# Shaping a minibinder against a lipocalin-like protein

The surface this binder covers, on a lipocalin-like domain-containing protein from Xanthocytophaga, combines helices rich in hydrophobic side chains, a largely nonpolar face of strands, and loops bearing several charges. The binder has 63 residues and three helices. Nothing here is measured: the structures and outcomes are all computed predictions.

Target sequence: MKKNFYLFTLFVYVTFSSFKSDTTEQYLIRKWKFDAEATKKTIEKSFEAGSDPEADKFVKGMIDYFLNRLTGSTTEYQQGGILLTTLVDDQATKTIKGSWRIDKNTNELVLIENSTKKREERVKILSISNTRLELGIDGITKKGPLSIIYIATE

Starting binder: MKEPKENFKELAKILIALFRTIPPFYSRKSYFKEMYPFLKEFKNDKYEKRVLKEFKELLKEEK

In silico complex, binder last:
Amino acid sequence: MKKNFYLFTLFVYVTFSSFKSDTTEQYLIRKWKFDAEATKKTIEKSFEAGSDPEADKFVKGMIDYFLNRLTGSTTEYQQGGILLTTLVDDQATKTIKGSWRIDKNTNELVLIENSTKKREERVKILSISNTRLELGIDGITKKGPLSIIYIATE
Amino acid sequence: MKEPKENFKELAKILIALFRTIPPFYSRKSYFKEMYPFLKEFKNDKYEKRVLKEFKELLKEEK
Repeated sequence: MKKNFYLFTLFVYVTFSSFKSDTTEQYLIRKWKFDAEATKKTIEKSFEAGSDPEADKFVKGMIDYFLNRLTGSTTEYQQGGILLTTLVDDQATKTIKGSWRIDKNTNELVLIENSTKKREERVKILSISNTRLELGIDGITKKGPLSIIYIATE
Repeated sequence: MKEPKENFKELAKILIALFRTIPPFYSRKSYFKEMYPFLKEFKNDKYEKRVLKEFKELLKEEK
């Protein structure tokens, strides 16, 4: 009898803990548009000048080019852990399906490949609201995480 | 100041991160198929060859 009460108490605690973390998932469960301009600004703030100014110019130009190519991309997080990424290329669209979850212990967004290997990518949720999402990826620059900015589509 | 090698490696890491986060293609082969058309636009430049080398090296270590 005491074990049954203890298990019920643990079940309620786990359920309540999931409810307390629902705010992040509630904000996340929407369609997000990639913000190339804001993302570029965060990358430029972390950029360190190198010993070769022409190499620096080339690197900055490539970053700008690829960020511009991703303009119009959307990422949608759906209830049930469904992830849909839409890429737009000259009025054509391509939708890529994956999975997602939140690791509540690390506050990480886990992106999961829809394949037999189920490869994972982990990104930090640096900030989130019903209008803005900032993801962070460590180990890219020496000045902190690479920030990727999204704006909610409404 | 950073050496040019560090800048090209950082660029490759940024590109990989963008294409892992925005399109959820996570296999080495899928990344190369999605990235290669973009990289071809920078052909005939020593910097482009260096970026491609760093990109391939980072993807080799993926398992």

Each design makes one or more swaps in the binder and is compared with the best design so far.

## The target's helices and neighboring strands

The thing to know about Leu18Asp + Phe38Tyr + Phe42Tyr is that it leaves predicted binding about where it starts. In binder helix 1, position 18 trades packing against target Leu67 and Ile148 for contact with Phe66 and a salt bridge to Arg69, which may compensate. In helix 2, Tyr38 and Tyr42 rest on target Tyr65 and Phe58, respectively. The starting binder stays.

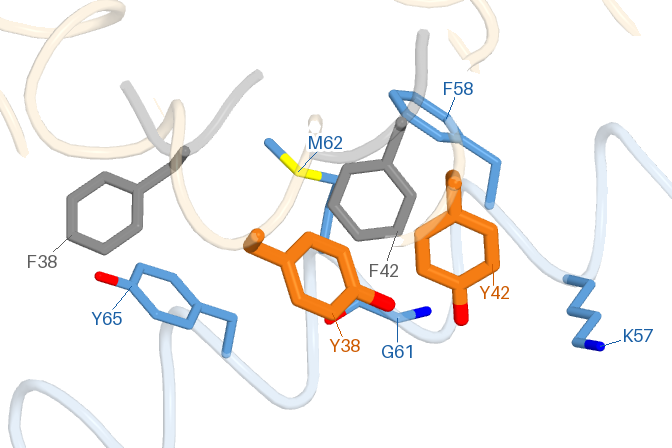
Phe38Tyr and Phe42Tyr near target Phe58, Met62 and Tyr65, with the old binder overlaid on the new pose, old side chains gray, new ones orange and target residues blue. Only one of the repeated predictions is pictured each time, with dashes for its possible hydrogen bonds; a bond that most other predictions lack is treated as absent in the text.

For Leu11Ala + Ile22Val + Glu48Tyr, the prediction is favorable. In helix 1, Ala11 keeps target Val59 but releases Met62 and Ile63, and binder Ile14 and Leu15 take up Ile63. Val22 retains target Phe34 and Leu70, while Tyr48 in helix 3 only grazes target Phe58. Smaller side chains may let helix 1 settle differently, though no single swap can be credited. All three carry forward.

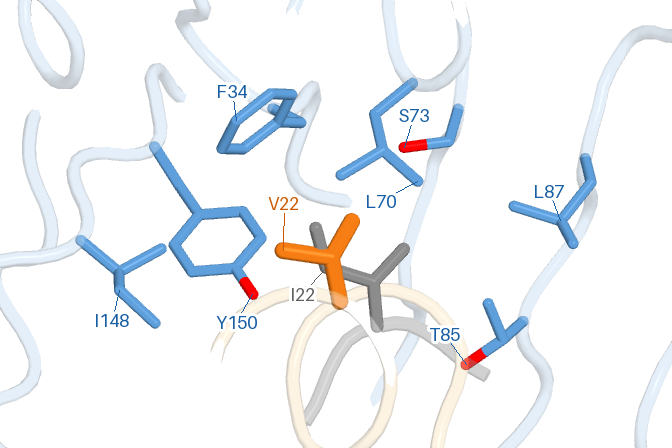
Ile22Val among target Phe34, Leu70, Thr85 and Ile148.

With Leu18Asn + Lys46Ile, binding is expected to fall far below that of the best design so far. Asn18 leaves target Leu67 and Ile148 for Leu70, while binder loop position 46 has no stable contact either way. A plausible cost is a polar amide in nonpolar surroundings without the salt bridge Asp18 makes, although the swaps are not separated. Both are dropped.

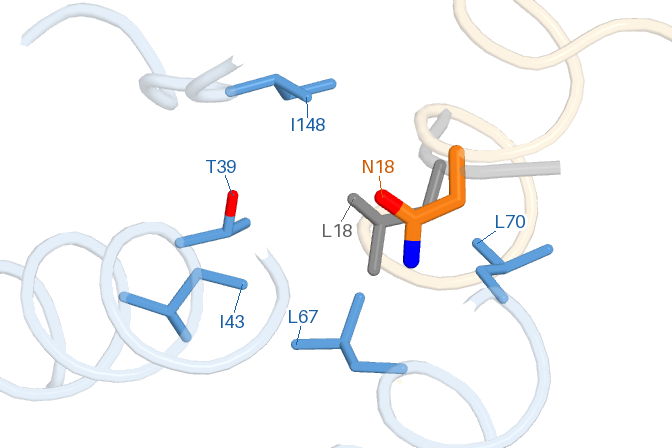
Leu18Asn near target Leu67, Leu70 and Ile148.

The model says Met35Ser leaves the interface about as strong as before. Met35 in binder helix 2 leans on target Phe66, whereas the short serine finds no lasting partner. That contact seems dispensable, perhaps because binder Leu15 and Phe38 also cover the ring. Methionine stays.

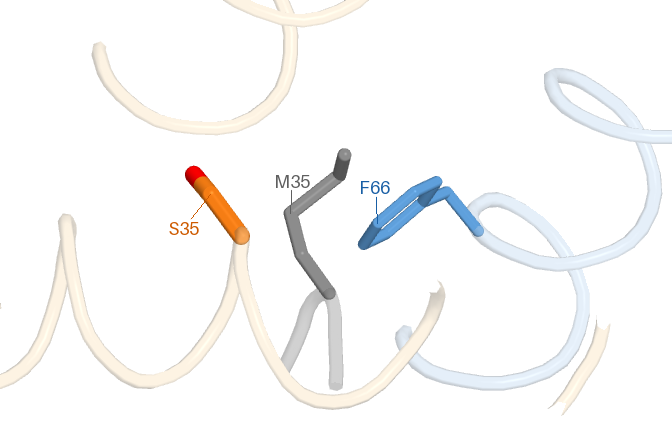
Met35Ser beside target Phe66.

The point about Leu15Arg + Val51Trp is that it hardly changes predicted binding. In helix 1, Arg15 keeps target Phe66 but loses Met62 and Ile63. In helix 3, Trp51 keeps target Met62 and exchanges Phe58 for Phe66. The large indole may make up for the leucine's lost packing. Neither swap is kept.

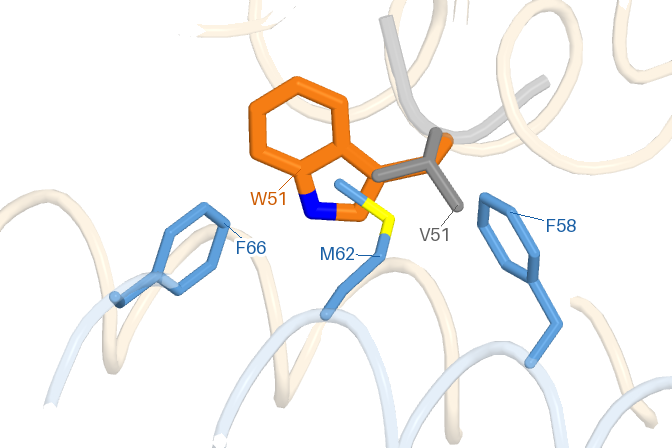
Val51Trp with target Phe58, Met62 and Phe66.

For Ala11Phe + Tyr26Ile, the forecast is no real effect. Phe11 extends beyond target Val59 to Met62, Ile63 and Phe66. In the loop after binder helix 1, Ile26 gives up target Leu87 and merely brushes Arg119. Binder Ile14 and Leu15 lose target Ile63, so the new ring may largely replace packing its neighbors already supply. The pair is set aside.

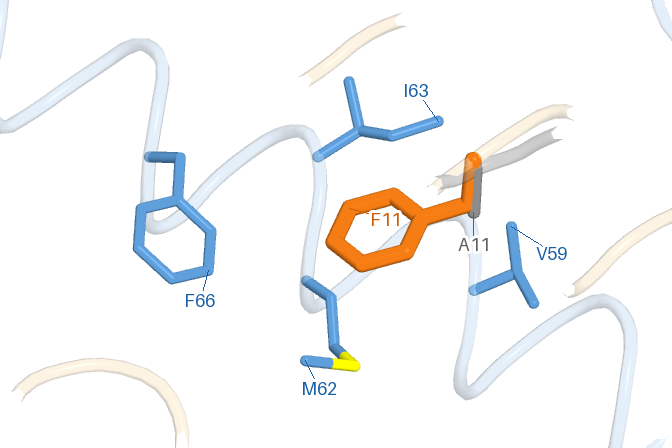
Ala11Phe with target Val59, Met62, Ile63 and Phe66.

Once Val22Leu + Phe38Lys + Lys46His is in place, binding is expected to stay level. Leu22 holds target Leu70 but loses Phe34. Binder Lys38 trades packing on target Phe58, Met62 and Phe66 for salt bridges to Asp89 and Asp90, while lying near the like charge of Arg69. Binder position 46 still has no settled partner. Gains and losses may cancel, and nothing carries forward.

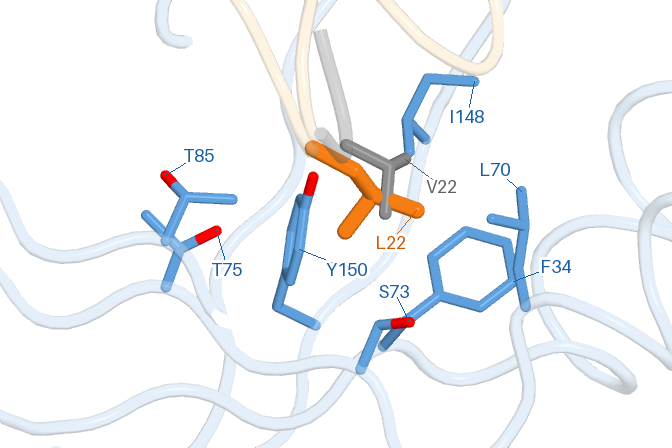
Val22Leu among target Phe34, Leu70, Thr85 and Tyr150.

## The target's loops and binder helix 1

According to the model, Lys2Ala + Phe8Leu leaves interface strength intact. Near the binder's N terminus, Ala2 loses packing on target Glu48 but makes backbone hydrogen bonds with Ala49 and Ser51, which require no long side chain. In helix 1, position 8 moves from target Ala55 and Val59 to Phe58, another nonpolar partner. Neither swap is adopted.

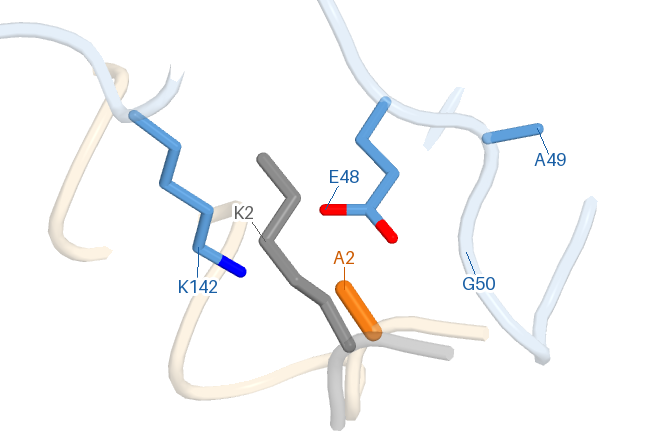
Lys2Ala near target Glu48, Ala49 and Gly50.

The thing to know about Glu10Tyr is that it leaves the predicted interaction about as strong. This helix 1 position keeps target Thr141, adds Phe47 and Ile140, and hydrogen bonds to Ser46. However, binder Ile14 and Ala17 lose target Ile140, suggesting that packing is redistributed with little net gain. Glutamate stays.

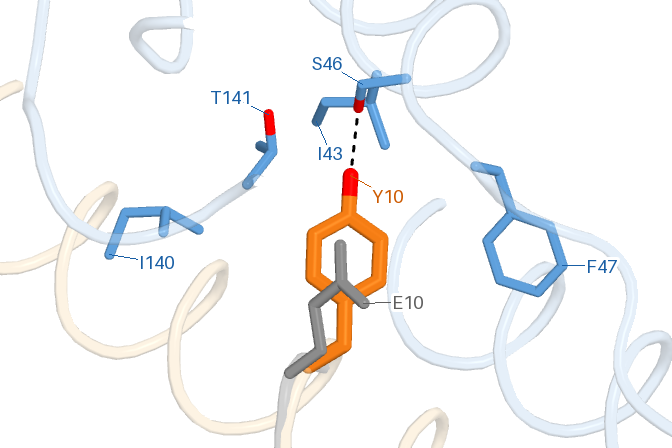
Glu10Tyr with target Ser46, Phe47, Ile140 and Thr141.

For Leu15Tyr + Leu18Tyr + Tyr48Met, the prediction is strongly unfavorable. Beforehand, Leu15 covers target Met62, Ile63 and Phe66, binder Leu18 covers target Leu67 and Ile148, and binder Tyr48 makes little contact. Afterward the binder cannot be placed reliably, so there are no new contacts to interpret. Two bulky tyrosines may overcrowd this face of helix 1. All three swaps are dropped.

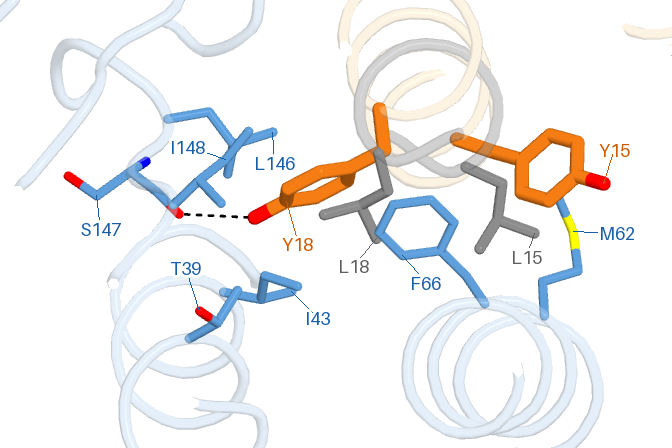
Leu15Tyr and Leu18Tyr with target Ile43, Met62, Phe66 and Ile148.

## The binder's central loop and helix 2

With Ala11Ile + Phe25Ala + Tyr47Lys, binding is expected to decrease. In the binder loop, Ala25 meets target Ile96 where the ring covered Leu111, Ile112 and Glu113. In helix 3, Lys47 forms a salt bridge to target Asp52 but loses packing on Glu54, Ala55 and Phe58. Removing two aromatic rings may outweigh the broader hydrophobic contact of binder Ile11. The swaps are discarded.

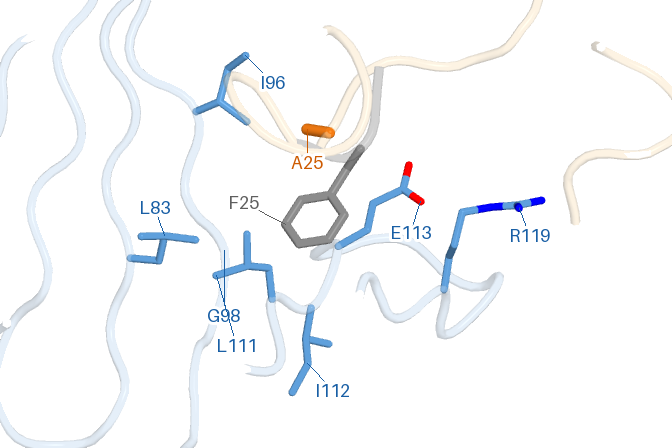
Phe25Ala near target Ile96, Leu111, Ile112 and Glu113.

The model says Phe8Ile + Pro24Asp + Phe42Leu greatly weakens the interface. Ile8 loses target Ala55 and scarcely reaches Val59, and binder Leu42 no longer holds target Phe58. In the loop, Asp24 leaves target Thr85 for Ile96 and a salt bridge with Lys94. Lost aromatic packing and a loop freed from proline's constraint could both contribute. None is kept.

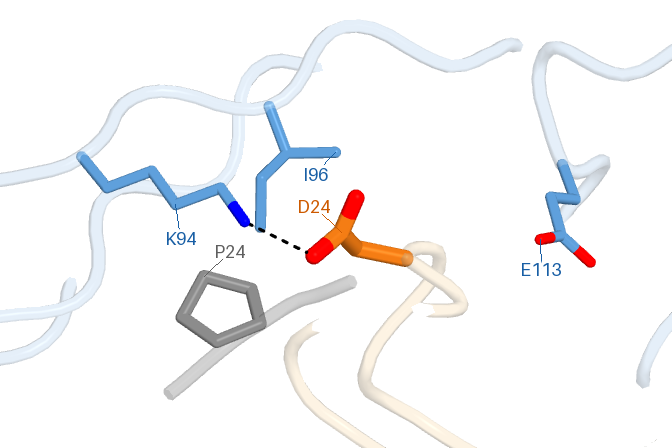
Pro24Asp near target Lys94, Ile96 and Glu113, with the old binder overlaid on the new pose.

What matters about Pro23Ala is that it strengthens the predicted interaction. Pro23, just past helix 1, rests on target Leu70 and Leu87, whereas alanine only skims Leu70 and Thr85. The gains appear nearby: binder Phe25 adds target Arg119 and Glu121, and binder Tyr26 makes a backbone hydrogen bond to target Lys94. Removing this proline may let the loop fit better. Ala23 carries forward.

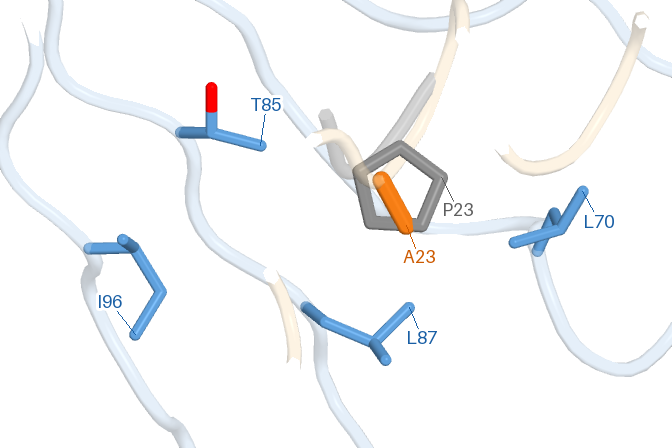
Pro23Ala with target Leu70, Thr85, Leu87 and Ile96.

For Tyr31Met + Phe42Gly, the computed verdict is unfavorable. In helix 2, Tyr31 touches and hydrogen bonds to target Glu121, while binder Phe42 spans target Phe58, Gly61, Met62 and Tyr65. Neither replacement maintains a contact, and glycine also tends to destabilize helices. Either swap could be responsible, and both are dropped.

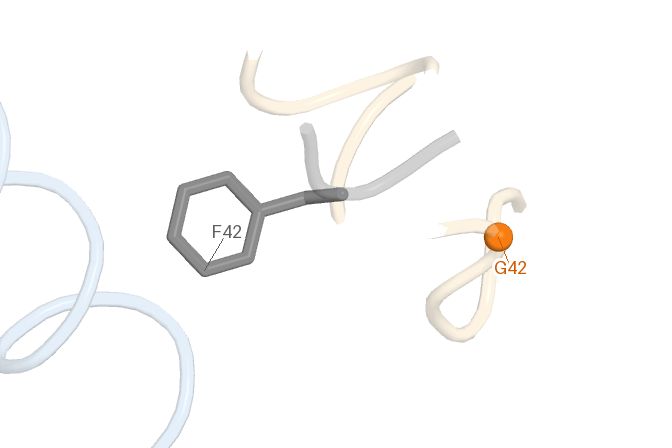
Phe42Gly, with the old binder overlaid on the new pose and no target residue near enough to draw.

Once Phe25Tyr + Tyr26Leu is introduced, binding is expected to fall below that of the best design so far. Tyr25 shifts to target Ile96, leaving Leu111, Ile112, Glu113, Arg119 and Glu121. Binder Leu26 loses target Leu87 and Lys94, including the backbone hydrogen bond. The loop's fit seems sensitive even to modest changes, so both original rings stay.

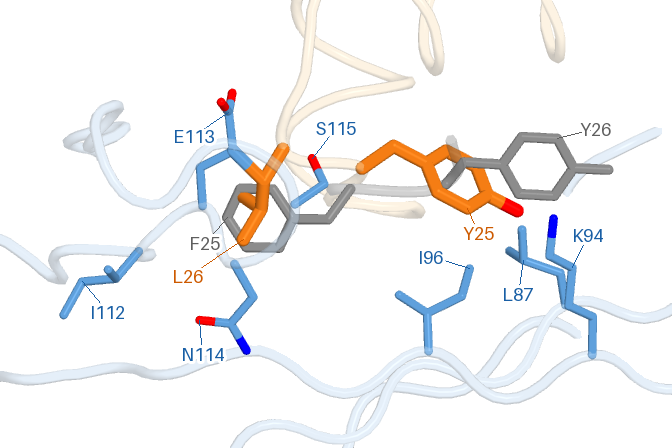
Phe25Tyr and Tyr26Leu near target Leu87, Lys94, Ile96 and Glu113.

The model finds that Pro24Phe weakens the interface. Proline touches target Thr85 and Leu111, while phenylalanine spreads over Leu83, Thr85, Ile96, Gly98, Ile112 and Glu113. Yet binder Arg20 loses its salt bridge to target Glu121, and binder Phe25 loses target Leu111. The ring appears to gain its contacts at its neighbors' expense. Proline stays.

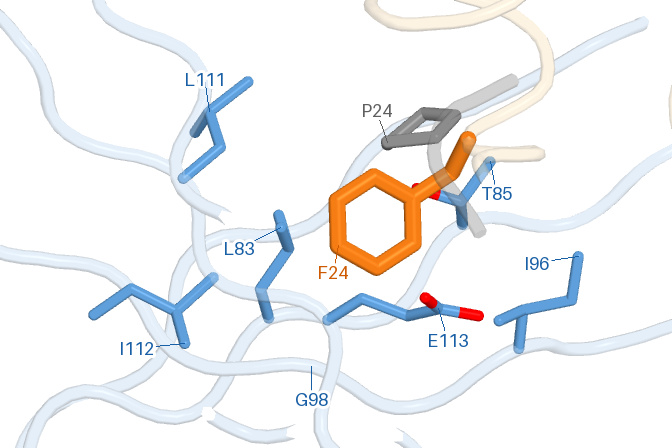
Pro24Phe among target Leu83, Thr85, Ile96 and Leu111.

## Along helix 1 into the central loop

The thing to know about Asn7Lys + Phe19Gln is that it strengthens predicted binding. Early in helix 1, Lys7 replaces a hydrogen bond to target Asp56 with a salt bridge, lies against Phe47 and hydrogen bonds to the Glu48 backbone. Binder Gln19 meets target Phe66, where phenylalanine by now has no stable contact. Lysine's reach and charge seem well suited, but either swap may contribute. Both carry forward.

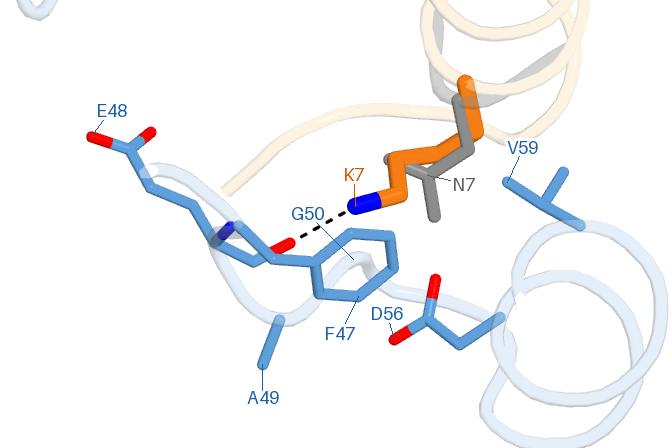
Asn7Lys with target Phe47, Glu48 and Asp56.

For Leu18Ile + Pro24Phe, the prediction is essentially no change. Ile18 keeps target Leu67 and Ile148 and exchanges Phe66 for Leu146. Binder Phe24 again reaches target Leu83 and Ile96, and binder Arg20 again loses its salt bridge. The contacts do not settle why this pair is tolerated when Pro24Phe alone, in the earlier background, is not. Neither swap is kept.

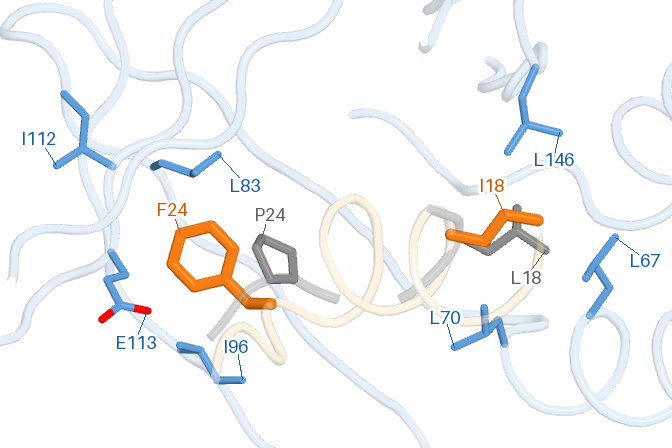
Leu18Ile and Pro24Phe with target Leu67, Leu83, Ile96 and Leu146.

With Lys13Phe + Leu18Ile, binding is expected to decrease. Both helix 1 positions keep their partners: target Ile140 for position 13, and target Phe66, Leu67 and Ile148 for position 18. These contacts do not explain the decline, though elsewhere binder Ser27 and Tyr47 lose hydrogen bonds to target Arg119 and Ala55, respectively. The pair is dropped.

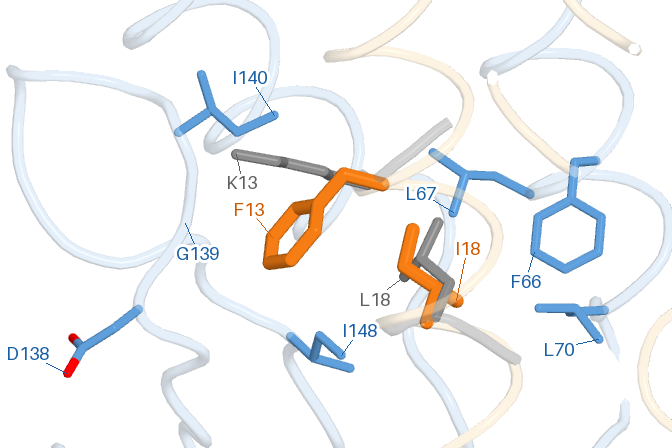
Lys13Phe and Leu18Ile with target Phe66, Leu67, Ile140 and Ile148.

## The whole interface

The best design overall carries Asn7Lys + Leu11Ala + Phe19Gln + Ile22Val + Pro23Ala + Glu48Tyr. It is predicted to bind far better than the starting binder, and its interface is modelled with confidence.

Final binder: MKEPKEKFKEAAKILIALQRTVAPFYSRKSYFKEMYPFLKEFKNDKYYKRVLKEFKELLKEEK

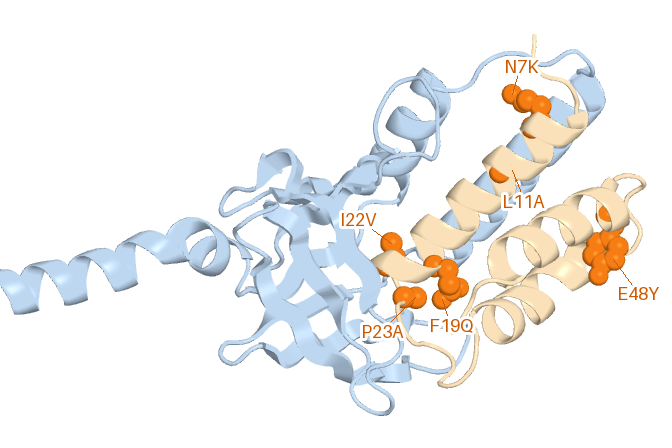
The final complex, with the target pale blue, the binder pale orange and side chains that differ from the start as orange spheres.

The predictions favor a nonpolar face on binder helix 1, with Phe8, Ala11, Ile14, Leu15, Leu18 and Val22 covering a target patch that includes Val59, Ile63, Phe66, Leu67 and Leu70. Small side chains suffice at positions 11 and 22. Leucine is the safest choice at 18: asparagine and tyrosine appear in much poorer designs, isoleucine gives mixed results, and aspartate is tolerated in a design where it reaches target Arg69. Around this face, the favored design pairs binder Lys7 and Arg20 with target Asp56 and Glu121.

In the binder's central loop, the predictions favor alanine at 23, proline at 24, phenylalanine at 25 and tyrosine at 26, although isoleucine at 26 is tolerated in one combination. They also favor aromatic rings at binder positions 42 and 47, against the target helix bearing Phe58, with the caution that this evidence comes from combined swaps. They argue against stripping the rings from positions 25, 42 and 47, crowding the middle of helix 1 with tyrosines, or adding bulk that displaces a neighbor's contacts.